The target was UPF0102 protein BGO39_27430, from unclassified Chloroflexota.

Target sequence: MERRARKTLGNLGERLAAGKLTEMGYRIISTNWRCEIGELDIVAWHGDCLTFVEVRTRRGGRAGTPEESITPVKRQRLQNLVEAYLISHTELQDGKGQPPPCRVDLAAVEFEPGGKLVRLDLIENIIN

Starting nanobody sequence: QVQLQESGGGLVQAGGSLRLSCAASGRTFGTFTMGWFRQAPGKEREFVTAIRWIFGNTNYADSVKGRFTISRDNAKNTAYLQMNSLKPEDTAVYYCAGGSSLRPGEEESYDYWGQGTQVTVSS

Backbone model:
Amino acid sequence: MERRARKTLGNLGERLAAGKLTEMGYRIISTNWRCEIGELDIVAWHGDCLTFVEVRTRRGGRAGTPEESITPVKRQRLQNLVEAYLISHTELQDGKGQPPPCRVDLAAVEFEPGGKLVRLDLIENIIN
Amino acid sequence: QVQLQESGGGLVQAGGSLRLSCAASGRTFGTFTMGWFRQAPGKEREFVTAIRWIFGNTNYADSVKGRFTISRDNAKNTAYLQMNSLKPEDTAVYYCAGGSSLRPGEEESYDYWGQGTQVTVSS
């Protein structure tokens, strides 16, 4: 029950984040990309920058803001996932074999306990 | 597929400085983490430092913190190790290593290795 409800809310948060990114001119090329060490929520071009968007969804204020859930351990995991993605996508290299400029962003999604969306913000460059 | 070549080793007096270079040739994806290891005579090879390409994170062994600095020029696919305040205990063969390592201090996480360059610090 609670696990299914959290999965459903997370899925909604991801769909809302994808919609906002598209509205902002991001060009989404992958969602929920998986490998042995985890999952990247959204991969998108923002101009010439390959952007990896982590979606964090909260209901109510009890557990803190979405930003506060991005711990040093999570940052390390996200970095490893970006590298795994680039290893798997050699077509993204330029003519010199270099990957594109990369950035990790956070889509912060917050709902009231009753399910009303109260925040949908993009926070750029959360790892640097 | 990736080749690593160290340079810059040599003899230096205690308290001196030396800069090592590690040039990577081949595909960049094989060297997302570049690290330095060293092996003194009669000892096991030990971690010195590493740097990640995409995000620039660095790690240092406690024995070299504050004295050694790693950097990377991604356009040249080259890592640099600036060694300051050298001690006789720093005498070793220094190896450059490359890989997509989740655990930069562990040799098994590196797929590519250089031939090594000798650093000798005299009293």
């Amino acid at each position: 029950m609670e696990r299914r409800a959290r999965k459903t809310l997370g899925n909604l948060g991801e769909r809302l984040a994808a919609g906002k990114l598209t509205e902002m001119g991001y060009r989404i090329i992958s969602t929920n990309w998986r490998c042995e060490i985890g999952e990247l929520d959204i991969v998108a071009w923002h101009g010439d920058c390959l952007t990896f968007v982590e979606v964090r969804t909260r209901r109510g204020g009890r557990a803190g803001t979405p930003e506060e859930s991005i711990t040093p351990v999570k940052r390390q995991r996200l970095q490893n996932l970006v590298e795994a993605y680039l290893i798997s996508h050699t077509e993204l290299q330029d003519g010199k074999g270099q990957p594109p400029p990369c950035r990790v962003d956070l889509a912060a999604v917050e709902f009231e306990p009753g399910g009303k969306l109260v925040r949908l913000d993009l926070i750029e460059n959360i790892i640097n | 597929q990736v080749q690593l070549q160290e340079s810059g080793g040599g003899l230096v007096q205690a308290g001196g400085s030396l800069r090592l270079s590690c040039a990577a040739s081949g595909r960049t994806f094989g060297t997302f983490t570049m690290g330095w290891f060293r092996q003194a005579p009669g000892k096991e090879r030990e971690f010195v430092t590493a740097i990640r390409w995409i995000f620039g994170n660095t790690n240092y062994a406690d024995s070299v913190k504050g004295r050694f600095t790693i950097s990377r020029d991604n356009a040249k696919n080259t890592a640099y190790l600036q060694m300051n305040s050298l001690k006789p205990e720093d005498t070793a063969v220094y190896y450059c290593a490359g890989g997509s390592s989740l655990r930069p201090g562990e040799e098994e996480s590196y797929d590519y290795w250089g031939q090594g360059t000798q650093v000798t610090v005299s009293s």

All structures and effects on binding described here were computed, not measured.

## Round 1

The predicted effect of p.Arg52Tyr + p.Ile54Leu (binder positions, numbered sequentially) on binding was strongly detrimental. In CDR2, Arg52 had formed a salt bridge with target Glu83 and a hydrogen bond to Asn80, while Ile54 lay against target Leu86 and Pro99. The variant had no reliable pose. Losing the charge pair was a plausible cause, although neither mutation was isolated.

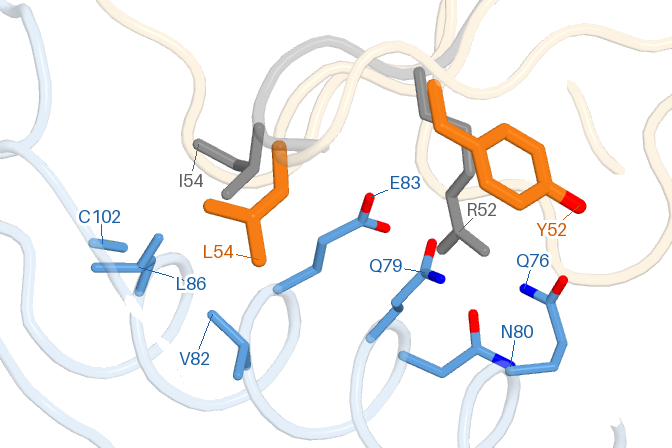
p.Arg52Tyr + p.Ile54Leu overlaid on the earlier pose near target Asn80, Glu83 and Leu86, with old side chains gray, new ones orange and target residues blue. The close-ups each come from a single predicted structure, whose polar contacts are dashed; a bond that most other predictions lack is treated as absent in the text.

## Round 2

With p.Phe32Thr + p.Phe55Ile, the binder was predicted to bind far less tightly. Phe32 in CDR1 had rested on target Glu83, Leu86 and Ile87, and Phe55 in CDR2 on target Gln79, Val82, Val104 and Ile127. No dependable complex emerged, perhaps because smaller, branched side chains could not cover these largely nonpolar patches.

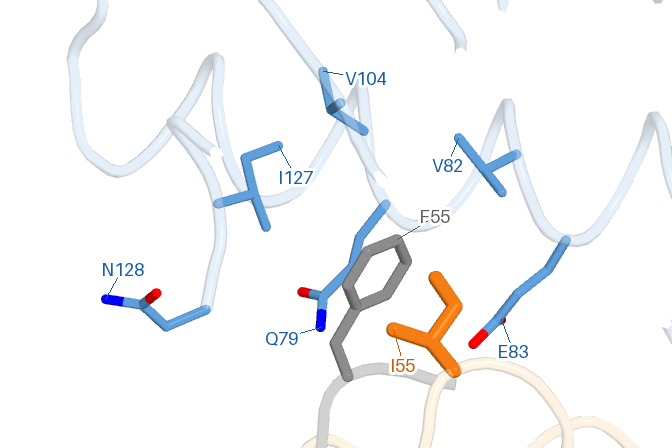
p.Phe55Ile beside target Gln79, Val82, Val104 and Ile127.

## Round 3

Introducing p.Arg27Lys + p.Thr28Ile kept predicted affinity about the same. Neither arginine nor lysine at CDR1 position 27 made steady contact. Thr28 had hydrogen-bonded to the backbone of target Gly97, whereas isoleucine, lacking a hydroxyl, only grazed target Lys96 and Gln98. That bond therefore seemed dispensable. The starting nanobody remained the working design.

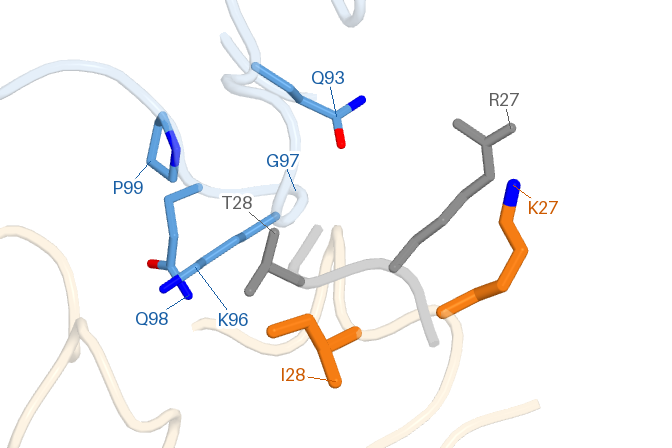
p.Arg27Lys + p.Thr28Ile with target Lys96, Gly97 and Gln98.

## Round 4

The pair p.Arg52Asn + p.Phe55Thr greatly underperformed the working design in modelled binding. Short, neutral asparagine could not reproduce the salt bridge to target Glu83, and threonine offered little surface for target Val104 and Ile127. Either loss might explain why the variant could not be placed reliably.

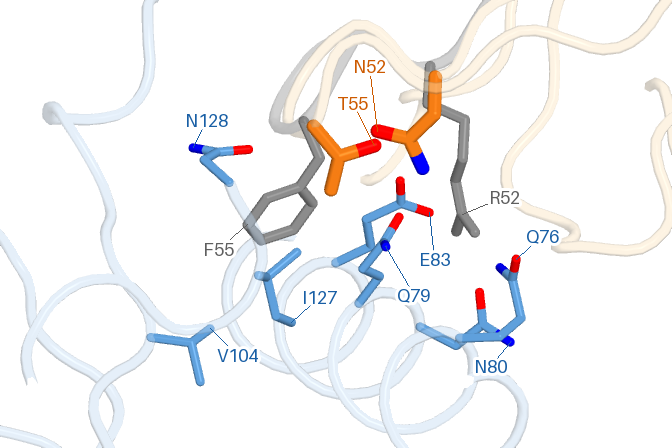
p.Arg52Asn + p.Phe55Thr overlaid on the earlier pose near target Glu83, Val104 and Ile127.

## Round 5

When the binder took on p.Arg27Ile + p.Arg52Gly, its predicted engagement with the target was severely impaired, and its position became uncertain. Arg27 had made no lasting contact, so the likelier cause was removing the Arg52 side chain that had reached target Asn80 and Glu83.

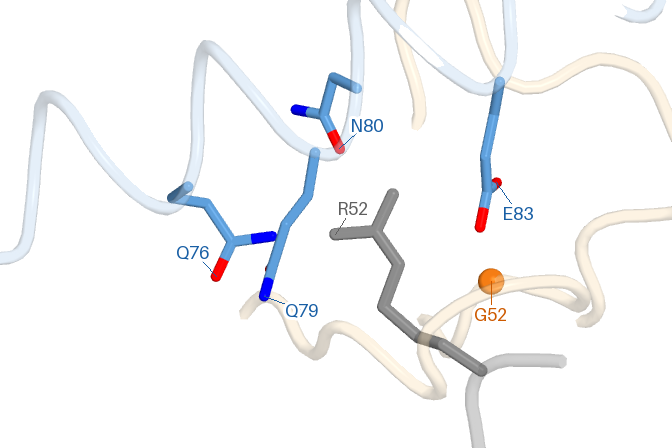
p.Arg52Gly beside target Gln79, Asn80 and Glu83.

## Round 6

Introducing p.Leu102Phe + p.Glu107Pro greatly increased predicted affinity, and both CDR3 mutations entered the working design. Leu102 had contacted target Ile37 and Asn80, yet Phe102 only brushed target Gln76, and position 107 had no steady partner before or after. Elsewhere, binder Phe29 gained a backbone-to-backbone hydrogen bond with target Gly97 and packing against Gln98, while framework Asn74 lost its backbone hydrogen bond to target Gln98.

Contacts at the mutated positions did not explain the gain. Proline may have restrained the loop, but neither mutation could be credited alone.

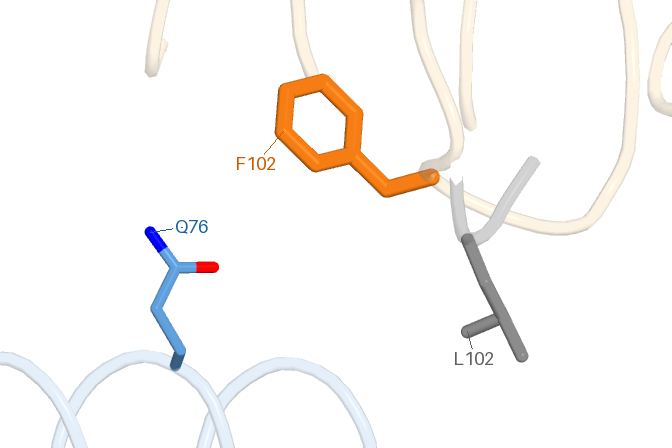
p.Leu102Phe near target Gln76, with the old binder overlaid on the new pose.

## Round 7

The computed effect of p.Phe29Ala + p.Trp53Lys on binding was detrimental. Phe29 in CDR1 had nestled among target Leu86, Thr90, Gln93, Gln98 and Pro99, whereas alanine scarcely reached Thr90 and Gln93. In CDR2, Trp53 had no steady contact in the working design, and Lys53 added a hydrogen bond to target Gln98. That bond and some new packing elsewhere apparently failed to offset the missing ring at position 29.

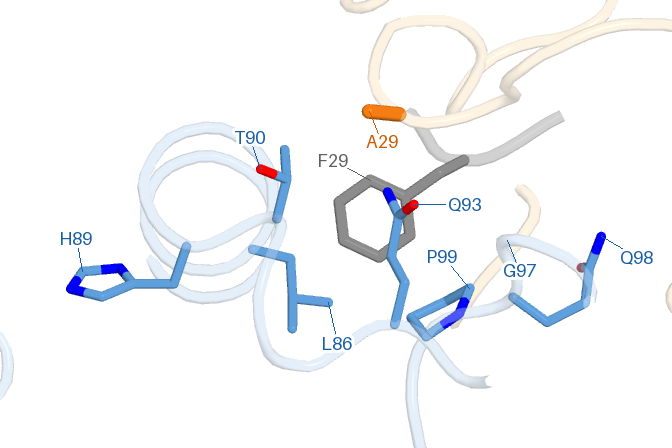
p.Phe29Ala among target Leu86, Thr90, Gln93 and Pro99.

## Round 8

With p.Phe32Gly + p.Phe55Leu, the binder was expected to bind much less tightly, and no convincing pose was found. Glycine removed the ring that had covered target Glu83, Leu86 and Ile87. Leucine kept position 55 hydrophobic but changed the shape offered to target Val82 and Val104. Their separate costs were unknown.

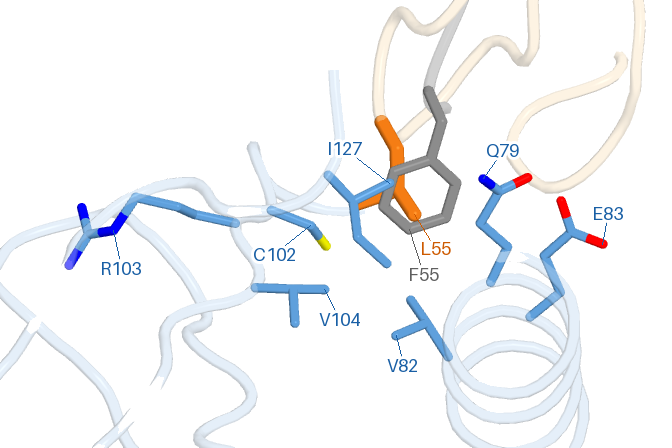
p.Phe55Leu beside target Val82, Val104 and Ile127.

## Round 9

Introducing p.Ile54Thr + p.Asn57Ser sharply lowered predicted affinity. Position 54 traded nonpolar contacts with target Leu86, Pro99 and Cys102 for hydrogen bonds with Gln79 and Glu83. Also in CDR2, Ser57 retained the hydrogen bond that asparagine had made to target Gln79. Binder Phe29 lost its backbone bond to target Gly97 and its packing against Leu86 and Gln98. The new polar contacts seemed a poor exchange for hydrophobic packing.

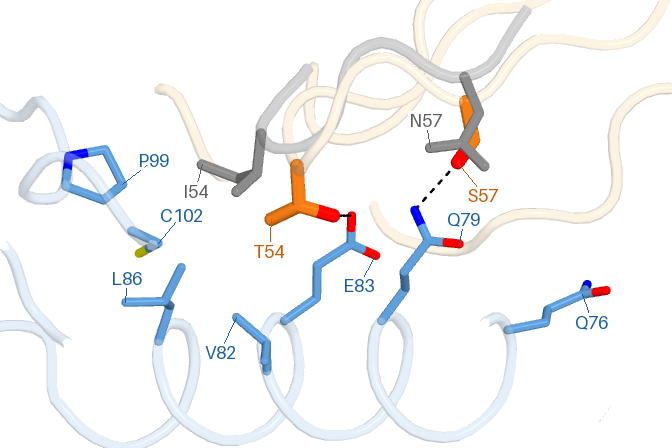
p.Ile54Thr + p.Asn57Ser near target Gln79, Glu83, Leu86 and Pro99.

## Round 10

The pair p.Ile54Thr + p.Phe55Met underperformed the working design in predicted binding. The binder adopted a different pose, with both new residues hydrogen-bonding to target Glu83, Met55 through the backbone. Thr54 now lay against target Asn80, and Met55 did not reach the target's Val82, Val104 and Ile127 patch. Leaving the hydrophobic sites was again a plausible cost.

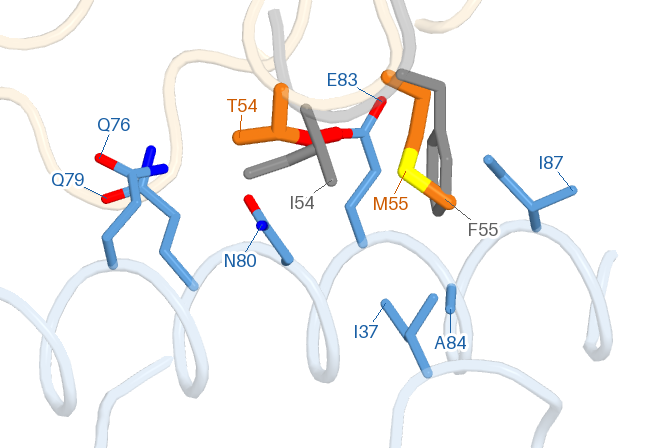
p.Ile54Thr + p.Phe55Met near target Asn80 and Glu83, with the old binder overlaid on the new pose.

## Round 11

When the binder took on p.Phe29Ser + p.Glu106Asp, its modelled engagement was impaired. Ser29 touched and hydrogen-bonded to target Gln93 but gave up phenylalanine's wider contacts, including target Leu86, Thr90 and Pro99. CDR3 position 106 had no steady partner in either form, which pointed toward the lost ring as the cause.

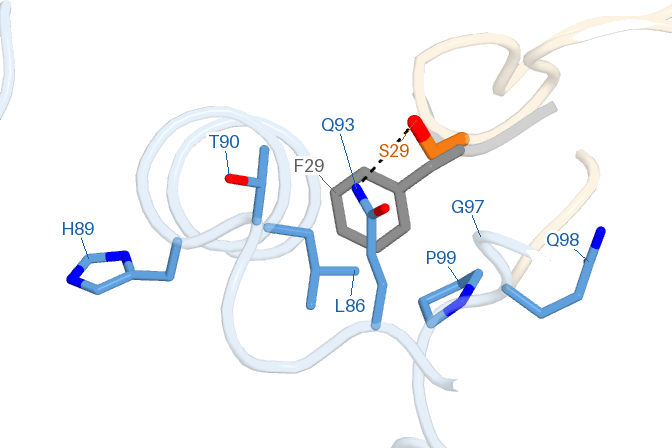
p.Phe29Ser among target Leu86, Thr90, Gln93 and Pro99.

## Round 12

Introducing p.Asn57Arg + p.Phe102Trp greatly decreased computed affinity. Asn57 had hydrogen-bonded to target Gln79, and Phe102 had lightly touched target Gln76. The bulkier replacements might have crowded this helix, but there was no trustworthy pose to confirm it.

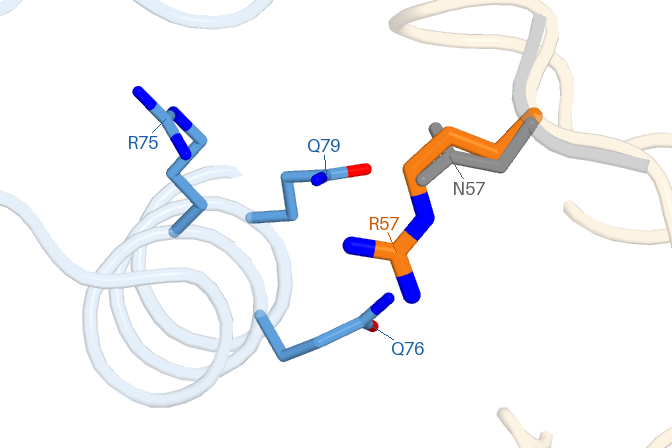
p.Asn57Arg overlaid on the earlier pose near target Arg75, Gln76 and Gln79.

## Round 13

The predicted effect of p.Trp53Asn + p.Phe102Thr on binding was strongly detrimental, leaving no reliable complex. The contacts did not account for this, since Trp53 had lacked a steady partner and Phe102 had merely skimmed target Gln76. One or both rings may instead have supported the binder's loops.

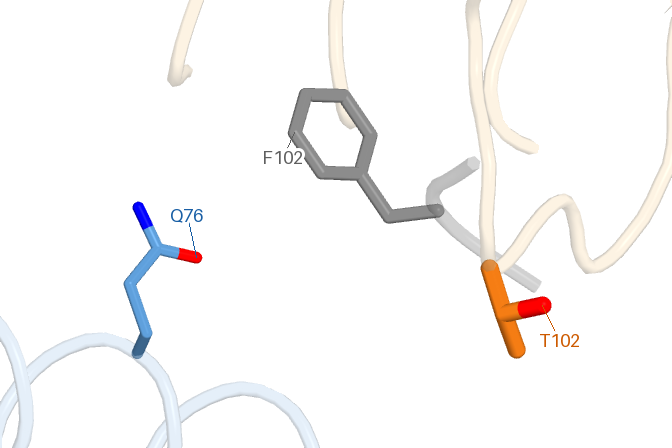
p.Phe102Thr overlaid on the earlier pose near target Gln76.

## Round 14

With p.Phe32Ile + p.Phe55Gln, the binder was predicted to bind far less tightly and could not be positioned with confidence. Isoleucine lacked the flat face that had met target Leu86 and Ile87, and glutamine offered a polar amide to target Val82, Val104 and Ile127. Either mismatch could have been responsible.

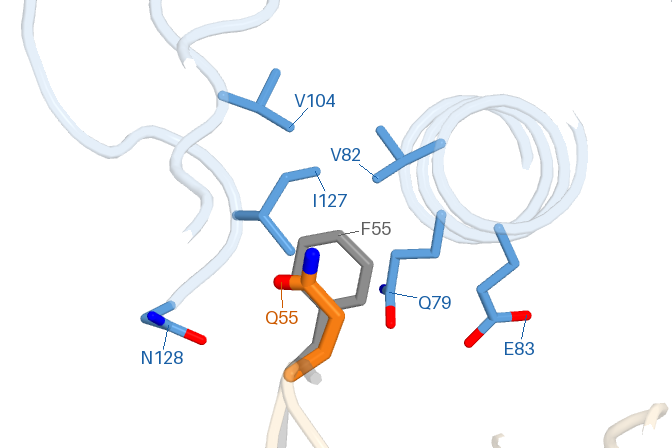
p.Phe55Gln overlaid on the earlier pose near target Val82, Val104 and Ile127.

## Round 15

Introducing p.Phe29Tyr + p.Ile54Leu raised predicted affinity, and both mutations joined the working design. Tyr29 preserved the ring's packing and hydrogen-bonded to the backbone of target Leu86 and His89, although the backbone bond to Gly97 gave way to packing. Leu54 touched target Val82, Glu83, Leu86 and Pro99 only lightly, where isoleucine had sat firmly against Leu86, Pro99 and Cys102. The tyrosine hydroxyl was thus the likelier source of the gain, though it was not tested alone.

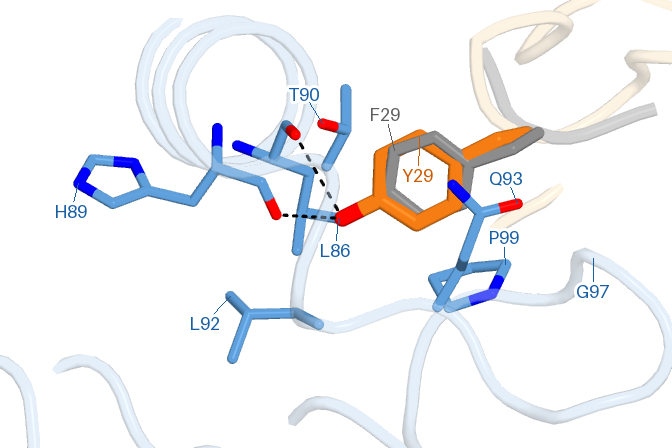
p.Phe29Tyr among target Leu86, His89, Thr90 and Gln93.

## Round 16

The pair p.Arg52Gly + p.Trp53Arg fell far below the working design in predicted binding and gave no credible pose. Arg52 had hydrogen-bonded to target Gln79 and Asn80 and paired with Glu83. An arginine one position along apparently could not restore that network, and losing Trp53 may have added to the cost.

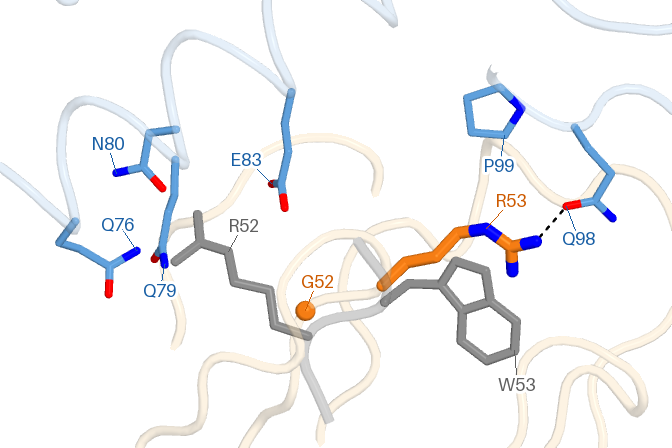
p.Arg52Gly + p.Trp53Arg with target Gln79, Asn80, Glu83 and Gln98.

## Final design and target preferences

The best design came from round 15 and carried p.Phe29Tyr + p.Ile54Leu + p.Leu102Phe + p.Glu107Pro. Its predicted binding was far better than that of the starting nanobody, with moderate confidence in the modelled interface.

Final sequence: QVQLQESGGGLVQAGGSLRLSCAASGRTYGTFTMGWFRQAPGKEREFVTAIRWLFGNTNYADSVKGRFTISRDNAKNTAYLQMNSLKPEDTAVYYCAGGSSFRPGEPESYDYWGQGTQVTVSS

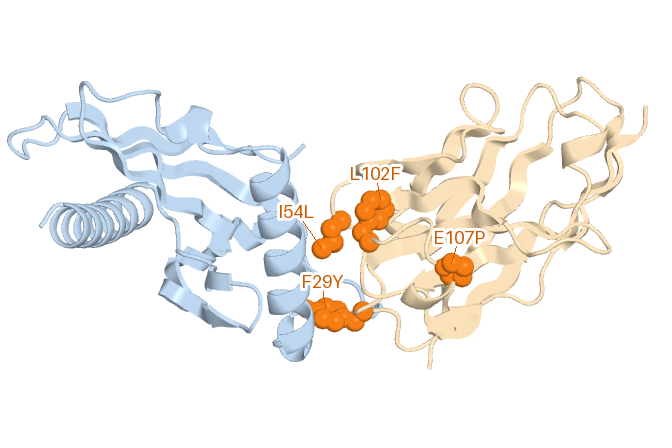
The final complex, with the target pale blue, the binder pale orange and side chains that differ from the start as orange spheres.

The predictions favored three aromatic side chains and an arginine along the target's helical surface from Gln79 to Thr90. Binder Tyr29 lay between that surface and the target's Gly97 to Pro99 loop, combining broad packing with hydrogen bonds to the backbone. Phe32 covered target Glu83, Leu86 and Ile87, and Phe55 met target Gln79, Val82 and Ile127. Arg52 supplied a long, positive side chain for target Glu83 and Asn80, and joined binder Asn57 in hydrogen-bonding to target Gln79. Also favored were an aliphatic residue at binder position 54 and the CDR3 pair Phe102 and Pro107, despite that pair's minimal contact.

The predictions disfavored replacing Arg52, shrinking position 29, placing threonine at 54, or removing the rings at 32, 53 or 55, although all of this evidence came from paired mutations. Added hydrogen bonds accompanied better predicted binding where the main hydrophobic packing survived, and worse where they took its place.